The surface this binder covers belongs to the type II CRISPR-associated endonuclease Cas1 from Lactobacillales, part of the machinery that stores fragments of invading DNA in a bacterium's CRISPR array. It is a mixed surface: target helices offer greasy side chains with positive charges among them, and nearby loops add aromatic rings and polar groups. The binder is a minibinder of 79 residues.

Target sequence: LQLDNQISWAEEVKCDVWTTIIAQKILNQSCYLGECSYFEKSQSIMDLYHDLEPFDPSNREGHSARIYFNTLFGNDFSREQDNDINAGLDYGYTLLLSMFAREVVVSGCMTQFGLKHANQFNQFNFASDIMEPFRPIVDRIVYENRNNSFIKIKRELFSMFSDTYLYNNKEMYLTNIVSDYTKKVIKALNNDGKGVPEFRV

Starting binder sequence: MTLKEMAEVLELEALDIMMAFLEKALDTDDAVKVEQYVEVDDDDDDGSDKVIVKLKLRSGDKNGDNDNEEEVKLELERN

Structure prediction before any mutation:
Amino acid sequence: LQLDNQISWAEEVKCDVWTTIIAQKILNQSCYLGECSYFEKSQSIMDLYHDLEPFDPSNREGHSARIYFNTLFGNDFSREQDNDINAGLDYGYTLLLSMFAREVVVSGCMTQFGLKHANQFNQFNFASDIMEPFRPIVDRIVYENRNNSFIKIKRELFSMFSDTYLYNNKEMYLTNIVSDYTKKVIKALNNDGKGVPEFRV
Amino acid sequence: MTLKEMAEVLELEALDIMMAFLEKALDTDDAVKVEQYVEVDDDDDDGSDKVIVKLKLRSGDKNGDNDNEEEVKLELERN
Repeated sequence: LQLDNQISWAEEVKCDVWTTIIAQKILNQSCYLGECSYFEKSQSIMDLYHDLEPFDPSNREGHSARIYFNTLFGNDFSREQDNDINAGLDYGYTLLLSMFAREVVVSGCMTQFGLKHANQFNQFNFASDIMEPFRPIVDRIVYENRNNSFIKIKRELFSMFSDTYLYNNKEMYLTNIVSDYTKKVIKALNNDGKGVPEFRV
Repeated sequence: MTLKEMAEVLELEALDIMMAFLEKALDTDDAVKVEQYVEVDDDDDDGSDKVIVKLKLRSGDKNGDNDNEEEVKLELERN
């Protein structure tokens, strides 16, 4: 993949691809709540998924995340709290980010290579955007281990590197899924937003 | 090497360092946070170009009492 292609992506194409990826995140959050038998909250998030608009101006993603985390971790839970759950989520998301960031770098995208006057902080933003549908993998591990020690939670999070997940009707190692998904997102951006891949939890 | 290739090498090395940091914290009570910064200087005033990648690595126990912050600087230069 080419740095020159990345800097020429039209804003509308970026919007379409981003919105598709965020829709997958919201859908996966709804699906996980359903697996946990939180059927009313699952439906509430599904309703937000159906209301999603381009670039999400009404913040359906934020509203979905609030319902989702409060349902899993309690009505008083917030992502800003200093506790083992949030530390576990942050640890797991950083592990996941490392997988996506590596693939972005090897694709040669501009997030790793700024112009002289450009802000270089954006390379994690691109990888972070691409990884959004995958965050519920981390959430499940933390939720399933919420009563275990923080050390145990971190050990279980490392199992993502050795576990398989369903992708395109096949069981694949997560790192291989991340590679294929990232490549196809970049390909879609280079192809007027067509062919954005799907990841379901 | 081109500037792009230099950046790729450094950023992959930075990701390896980040993973080692996360693995080091695995059997501790330390919560971790990682930030990455990339800078490219292609000004030819002295005929040299360089790429700098910086990582900020923060760790501390879950109580926040023993916070540590380190910055790792990786660079490659060509004339």

Binder helix 1 lies across the target's Y91, L95, S98, R102 and V105, and its far end reaches K154, R155 and F158. Binder strand 1 sits near the target's T94, F113 and F124. In the loops, the binder's K62 forms a salt bridge with the target's D84. All structures here are computed, and whether a change helps or hurts binding is likewise a computer prediction that no experiment has checked. Each candidate is compared with the parent, the best design so far, and replaces it only if it is predicted to be better.

Q: The first candidate carries two substitutions, K4L and E39R. In the parent, K4 on binder helix 1 rests against the target's G108, while E39 on strand 1 only just reaches the target's Q120. What happens when the lysine becomes greasy and the glutamate turns positive?

A: This candidate is expected to be a far weaker binder, so the parent stays. The model no longer places either new residue reliably against the target, so the contacts cannot explain the loss, and the two substitutions cannot be told apart.

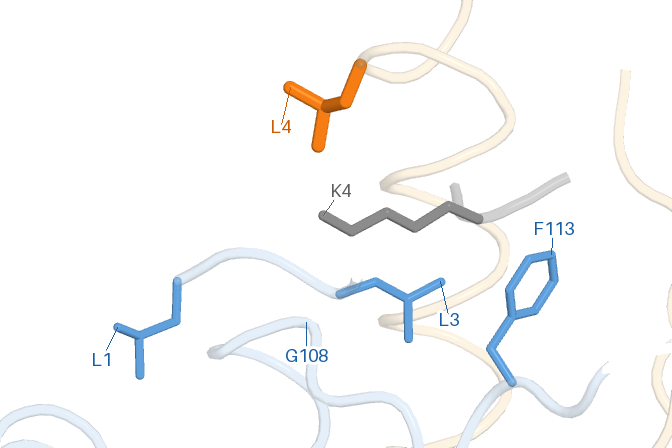
K4L laid onto the earlier design's pose, with the old side chain gray, the new one orange and the target's L1, L3, G108 and F113 blue. Each close-up shows one of several predicted models, with close polar atoms joined by dashes; the description keeps to bonds found in a majority of the models.

Q: The next candidate is D30E. D30 sits in the loop after binder helix 1, where its backbone hydrogen-bonds to the target's K154. Does a longer acidic side chain matter here?

A: D30E is predicted to be harmless, neither better nor worse, and the parent is kept. E30 makes the same backbone hydrogen bond to K154. The likely reason is that the substitution preserves both that bond and the negative charge near a lysine.

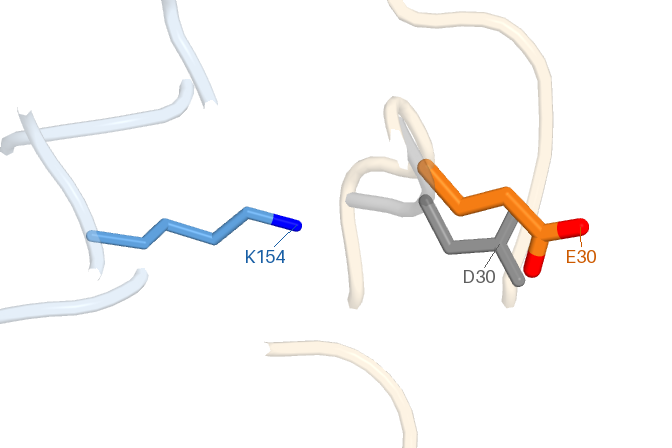
D30E beside the target's K154.

Q: Now E11Q, in the middle of binder helix 1. E11 lies against the target's V105. What does swapping the acid for its neutral, similarly sized amide do?

A: The substitution is predicted to improve binding, and E11Q becomes part of the parent. Q11 still lies against V105, so the contact itself hardly changes. A plausible reason is charge: a neutral side chain is easier to settle beside a greasy valine than a charged one.

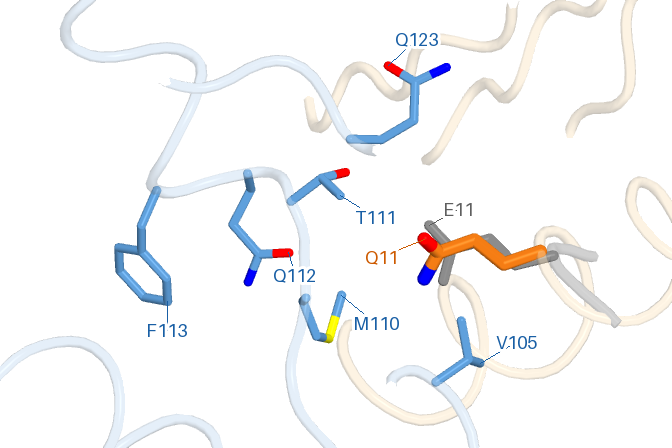
E11Q with the target's V105, M110, T111, Q112, F113 and Q123.

Q: This candidate pairs L15I with D30V. On helix 1, L15 fits against the target's A101 and R102; in the loop, D30 gives its backbone hydrogen bond to K154. Can both take a branched, greasy side chain?

A: Together they are predicted to impair binding, and the parent is unchanged. I15 keeps its neighbors and adds S98, and V30 keeps the backbone bond. Elsewhere, the binder's M18 gains T94 and A31 gains F150, but V32 loses Y91. Losing the negative charge near K154 may contribute, though neither substitution is tested alone.

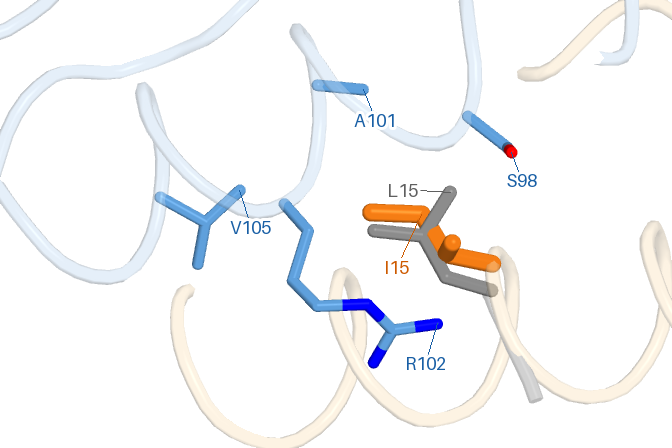
L15I with the target's S98, A101, R102 and V105.

Q: Q36M and N63D come next. Q36, on binder strand 1, sits against the target's F124; N63, in a loop, has no lasting contact with the target. What do a greasy side chain at one site and an acid at the other bring?

A: The pair is expected to make a stronger binder, and both substitutions pass into the parent. M36 stays on F124, D63 comes just within reach of the target's D82, and the binder's Y37 now meets Q123. Methionine probably suits an aromatic ring better than polar glutamine does, but the pair shares the credit.

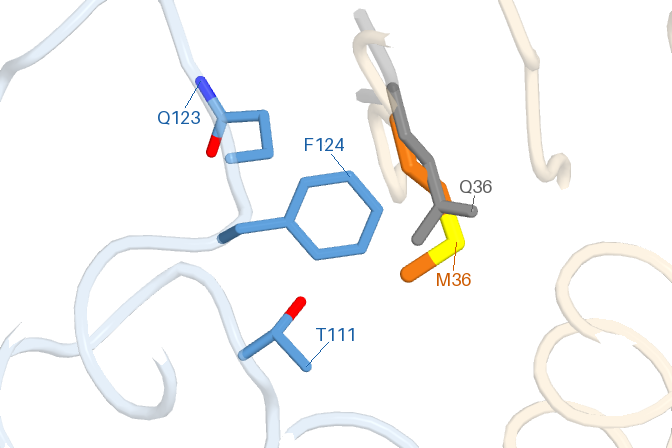
Q36M with the target's T111, Q123 and F124.

Q: What of L22N, on binder helix 1? L22 nestles among the target's Y91, T94 and L95, and its backbone also hydrogen-bonds to Y91.

A: L22N is predicted to be very harmful, and the parent stays. N22 keeps the backbone bond and still touches Y91 and L95, but loses T94. The likely cause is polarity: asparagine puts a polar group where leucine offered a greasy one.

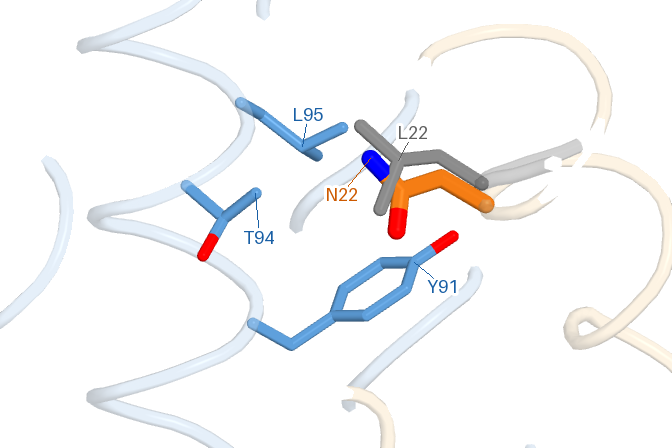
L22N with the target's Y91, T94 and L95.

Q: L12I and D27M are tried together. L12, on helix 1, lies against the target's V105, and D27, in the loop just after the helix, forms a salt bridge with R155. Is that salt bridge needed?

A: Apparently not in this setting: the candidate is predicted to be harmless, about level with the parent, which is retained. I12 stays on V105, while M27 has no lasting contact. The binder's Q11 gains a hydrogen bond to T111, and K62 gains a contact with N83. These may offset the lost salt bridge.

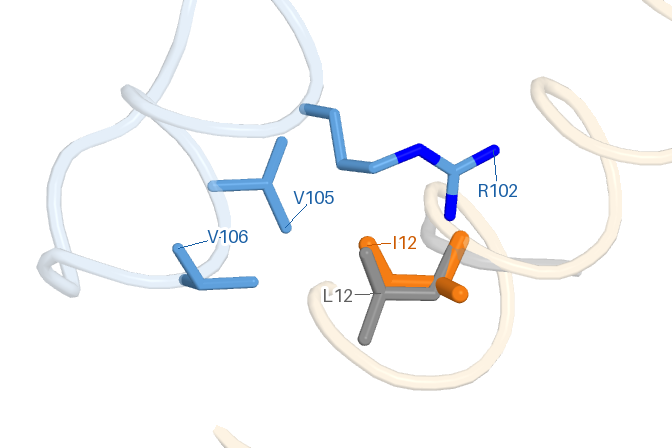
L12I with the target's R102, V105 and V106.

Q: Two aromatic substitutions follow, L26F and Y37F. L26, near the end of helix 1, touches the target's K154, R155 and F158. Y37, on strand 1, sits against Q123. Would phenylalanine serve at both?

A: The candidate is expected to be a weaker binder than the parent, which carries on. F26 keeps R155 and F158 but loses K154, and F37 loses its hold on the target. The bulkier ring may fit poorly at position 26, but this pair alone cannot show which substitution is to blame.

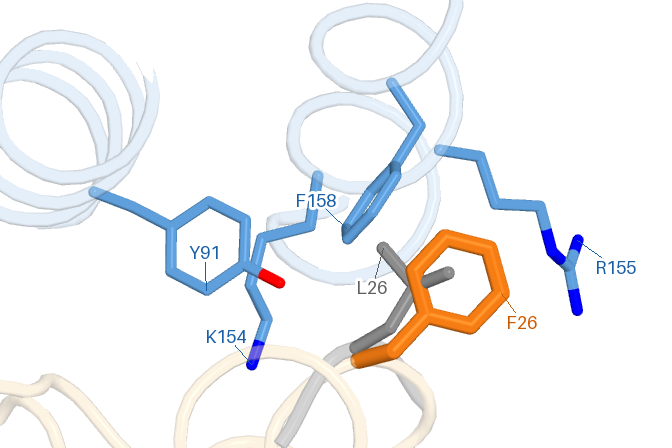
L26F with the target's Y91, K154, R155 and F158.

Q: L15I returns, this time with M18F. L15 covers the target's A101 and R102, and M18, also on helix 1, touches S98. Does a large ring at position 18 add useful contact?

A: It adds contact, yet the pair is predicted to impair binding, and the parent is kept. I15 holds A101 and R102, and F18 reaches T94, S98 and F124. The binder's Q11 also gains a hydrogen bond to T111, and M19 now touches S98. The contacts do not explain the weaker result.

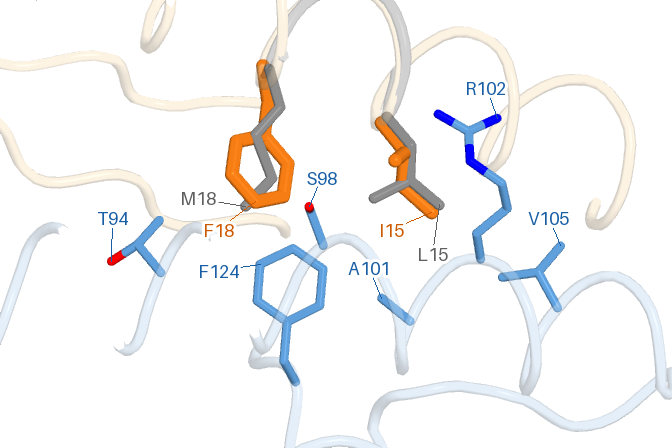
L15I and M18F with the target's T94, S98, A101, R102, V105 and F124.

Q: Y37F is tried again, now alongside D63N. Y37 lies against the target's Q123, and D63 just reaches D82. How much do a hydroxyl group and a loop charge contribute?

A: Little, it seems: the candidate is predicted to be harmless, and the parent stays as it is. F37 has only slight contact with Q120, F121 and Q123, and N63 has nothing lasting. Phenylalanine keeps the aromatic ring and loses only the hydroxyl, which may be why the change is tolerated.

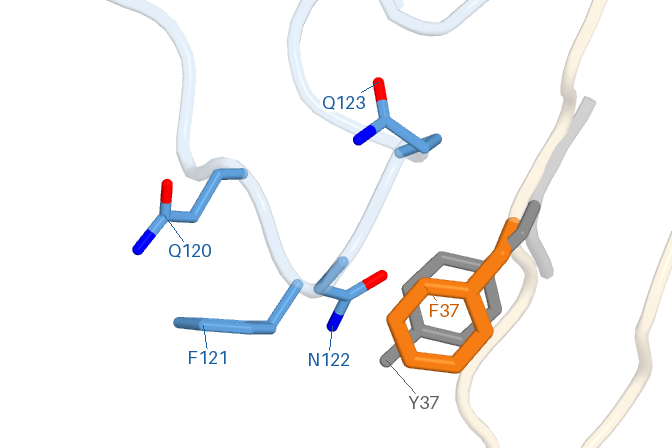
Y37F with the target's Q120, F121, N122 and Q123.

Q: Consider L26I with K62P. L26 touches the target's K154, R155 and F158. K62, in a loop, lies against D84 and A87 and forms a salt bridge with D84. What if that charge goes?

A: The prediction is no real change in binding, so the parent remains. I26 keeps R155 and F158 but not K154, and P62 meets D82 instead. The binder's Q11 gains a hydrogen bond to Q123 and V38 a backbone one to F121, while Y37 loses Q123. Isoleucine is as greasy as leucine, which may help it fit in.

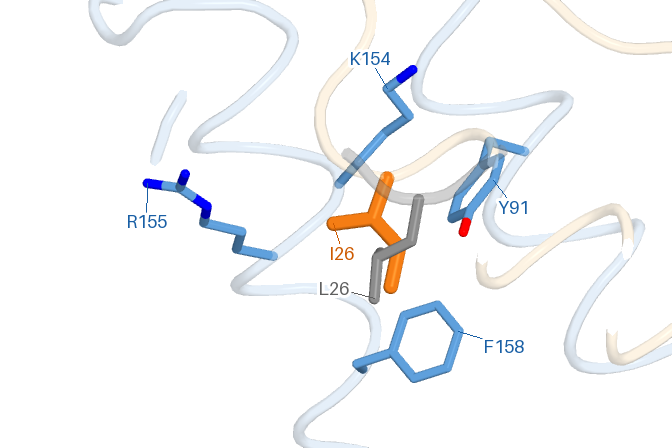
L26I with the target's Y91, K154, R155 and F158.

Q: A7P places a proline within binder helix 1. A7 itself has only a glancing contact with the target's M110. Can so small a contact matter?

A: A7P is predicted to be severely harmful, and the parent is untouched. The model no longer places P7 dependably at the interface. The contact was too slight to account for this; more likely, proline disturbs the helix, since its backbone lacks the hydrogen that helices use for bonding.

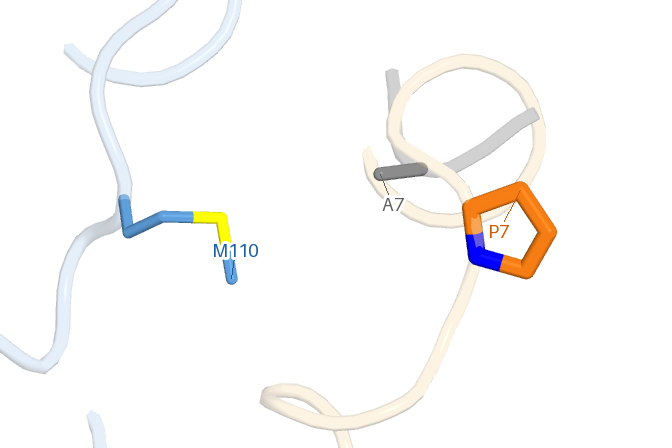
A7P with the target's M110.

Q: Another pair at familiar sites is L26Q with K62G. L26 touches the target's K154, R155 and F158, and K62 holds D84 by a salt bridge while also touching A87. What happens with a polar side chain at one site and none at the other?

A: Binding is predicted to stay about the same, and the parent is kept. Q26 retains only F158, and G62 has no lasting contact. So much contact goes at so little predicted cost that the contacts do not explain the result.

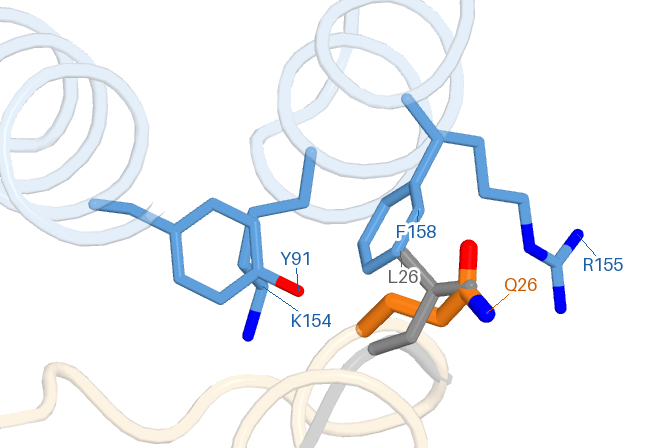
L26Q with the target's Y91, K154, R155 and F158.

Q: M19A and E35M trim one side chain and make another greasy. M19, on helix 1, lies against the target's F161, and E35, on strand 1, comes just within reach of F124. Does the exchange balance?

A: It seems to: the candidate is predicted to be harmless, with no gain over the parent, which stays. A19 loses the target, while M35 settles against F121 and N122. The binder's Q11 gains M110 and a hydrogen bond to T111, and V34 gains F124. The new contacts may make up for the lost one.

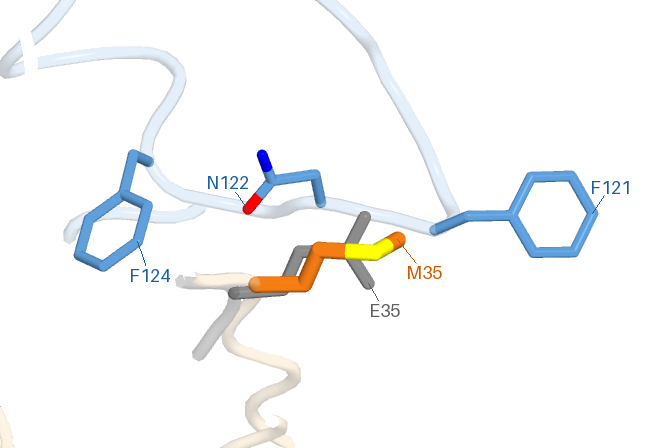
E35M with the target's F121, N122 and F124.

Q: E8S shortens a side chain near the start of helix 1. E8 lies against the target's V105. Is the longer acid needed?

A: No clear need appears. E8S is predicted to be harmless, and the parent does not change. S8 touches the target's C109 instead of V105. A small, neutral side chain seems acceptable here.

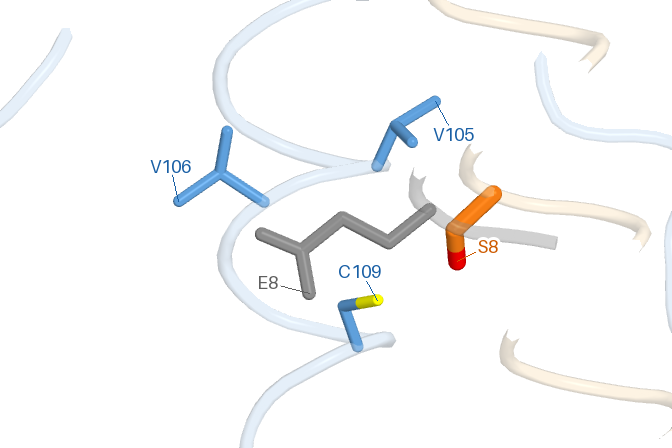
E8S with the target's V105, V106 and C109.

Q: L15K and D27P arrive together. L15 covers the target's A101 and R102, and D27 forms a salt bridge with R155. How does the site take a positive charge and a proline?

A: Badly, by the prediction: this is expected to be a much weaker binder, and the parent is kept. Neither new residue is placed reliably. Lysine at position 15 would bring a positive charge toward the positive R102, a likely source of repulsion, but the proline may share the blame.

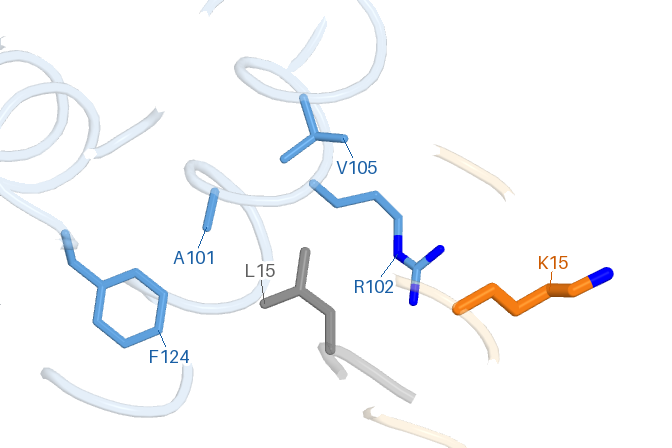
L15K laid onto the earlier design's pose, with the target's A101, R102, V105 and F124.

Q: K4E is paired with L22G. K4 has slight contact with the target's L1, Q2 and G108. L22 fills the space by Y91, T94 and L95, and its backbone hydrogen-bonds to Y91. Is that backbone bond enough by itself?

A: The pair is predicted to be strongly harmful, and the parent stands. E4 now lies against the target's L3, and the binder's M19 gains S98. G22 keeps the backbone bond but loses every side-chain contact. That loss of greasy contact probably matters, though K4E may contribute.

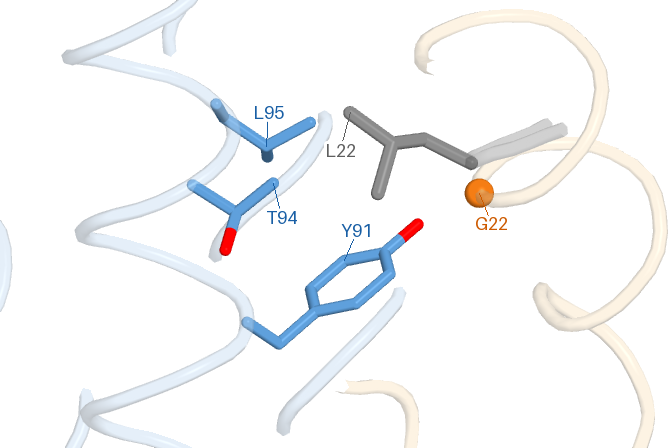
L22G with the target's Y91, T94 and L95.

The overall best is therefore the starting design with E11Q, Q36M and N63D, predicted to be a stronger binder than the start.

Final binder sequence: MTLKEMAEVLQLEALDIMMAFLEKALDTDDAVKVEMYVEVDDDDDDGSDKVIVKLKLRSGDKDGDNDNEEEVKLELERN

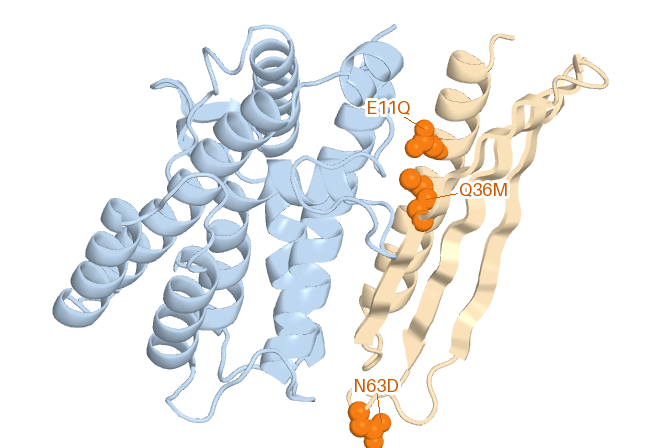
The whole final complex, with the target pale blue, the binder pale orange and the side chains that differ from the start as orange spheres.

Q: What does this target want from a binder?

A: Above all, the predictions favor a greasy side chain at position 22, facing the target's Y91, T94 and L95. Asparagine alone is very costly there, and glycine fares as badly in a pair, even though the backbone bond to Y91 survives both. Leucine also looks best at position 15, beside A101 and R102: both pairs with isoleucine are predicted to be weaker and the one with lysine much weaker, though no change there is tested alone.

Near V105, position 11 favors a neutral glutamine over an acid. Near F124, methionine at position 36 is favored, with some doubt because it arrived with N63D. Position 26 tolerates isoleucine or glutamine in pairs. Phenylalanine there is suspect, since its partner Y37F is harmless in another pair.

Other sites are more forgiving. Serine at position 8 and glutamate at position 30 are harmless alone. The salt bridges from D27 and K62 can each be lost, in pairs, without a predicted penalty. What the predictions warn against is proline at position 7 within the helix, polar or missing side chains at position 22, and, less certainly, added positive charge near R102. Position 4 remains unsettled, because both of its substitutions came with others.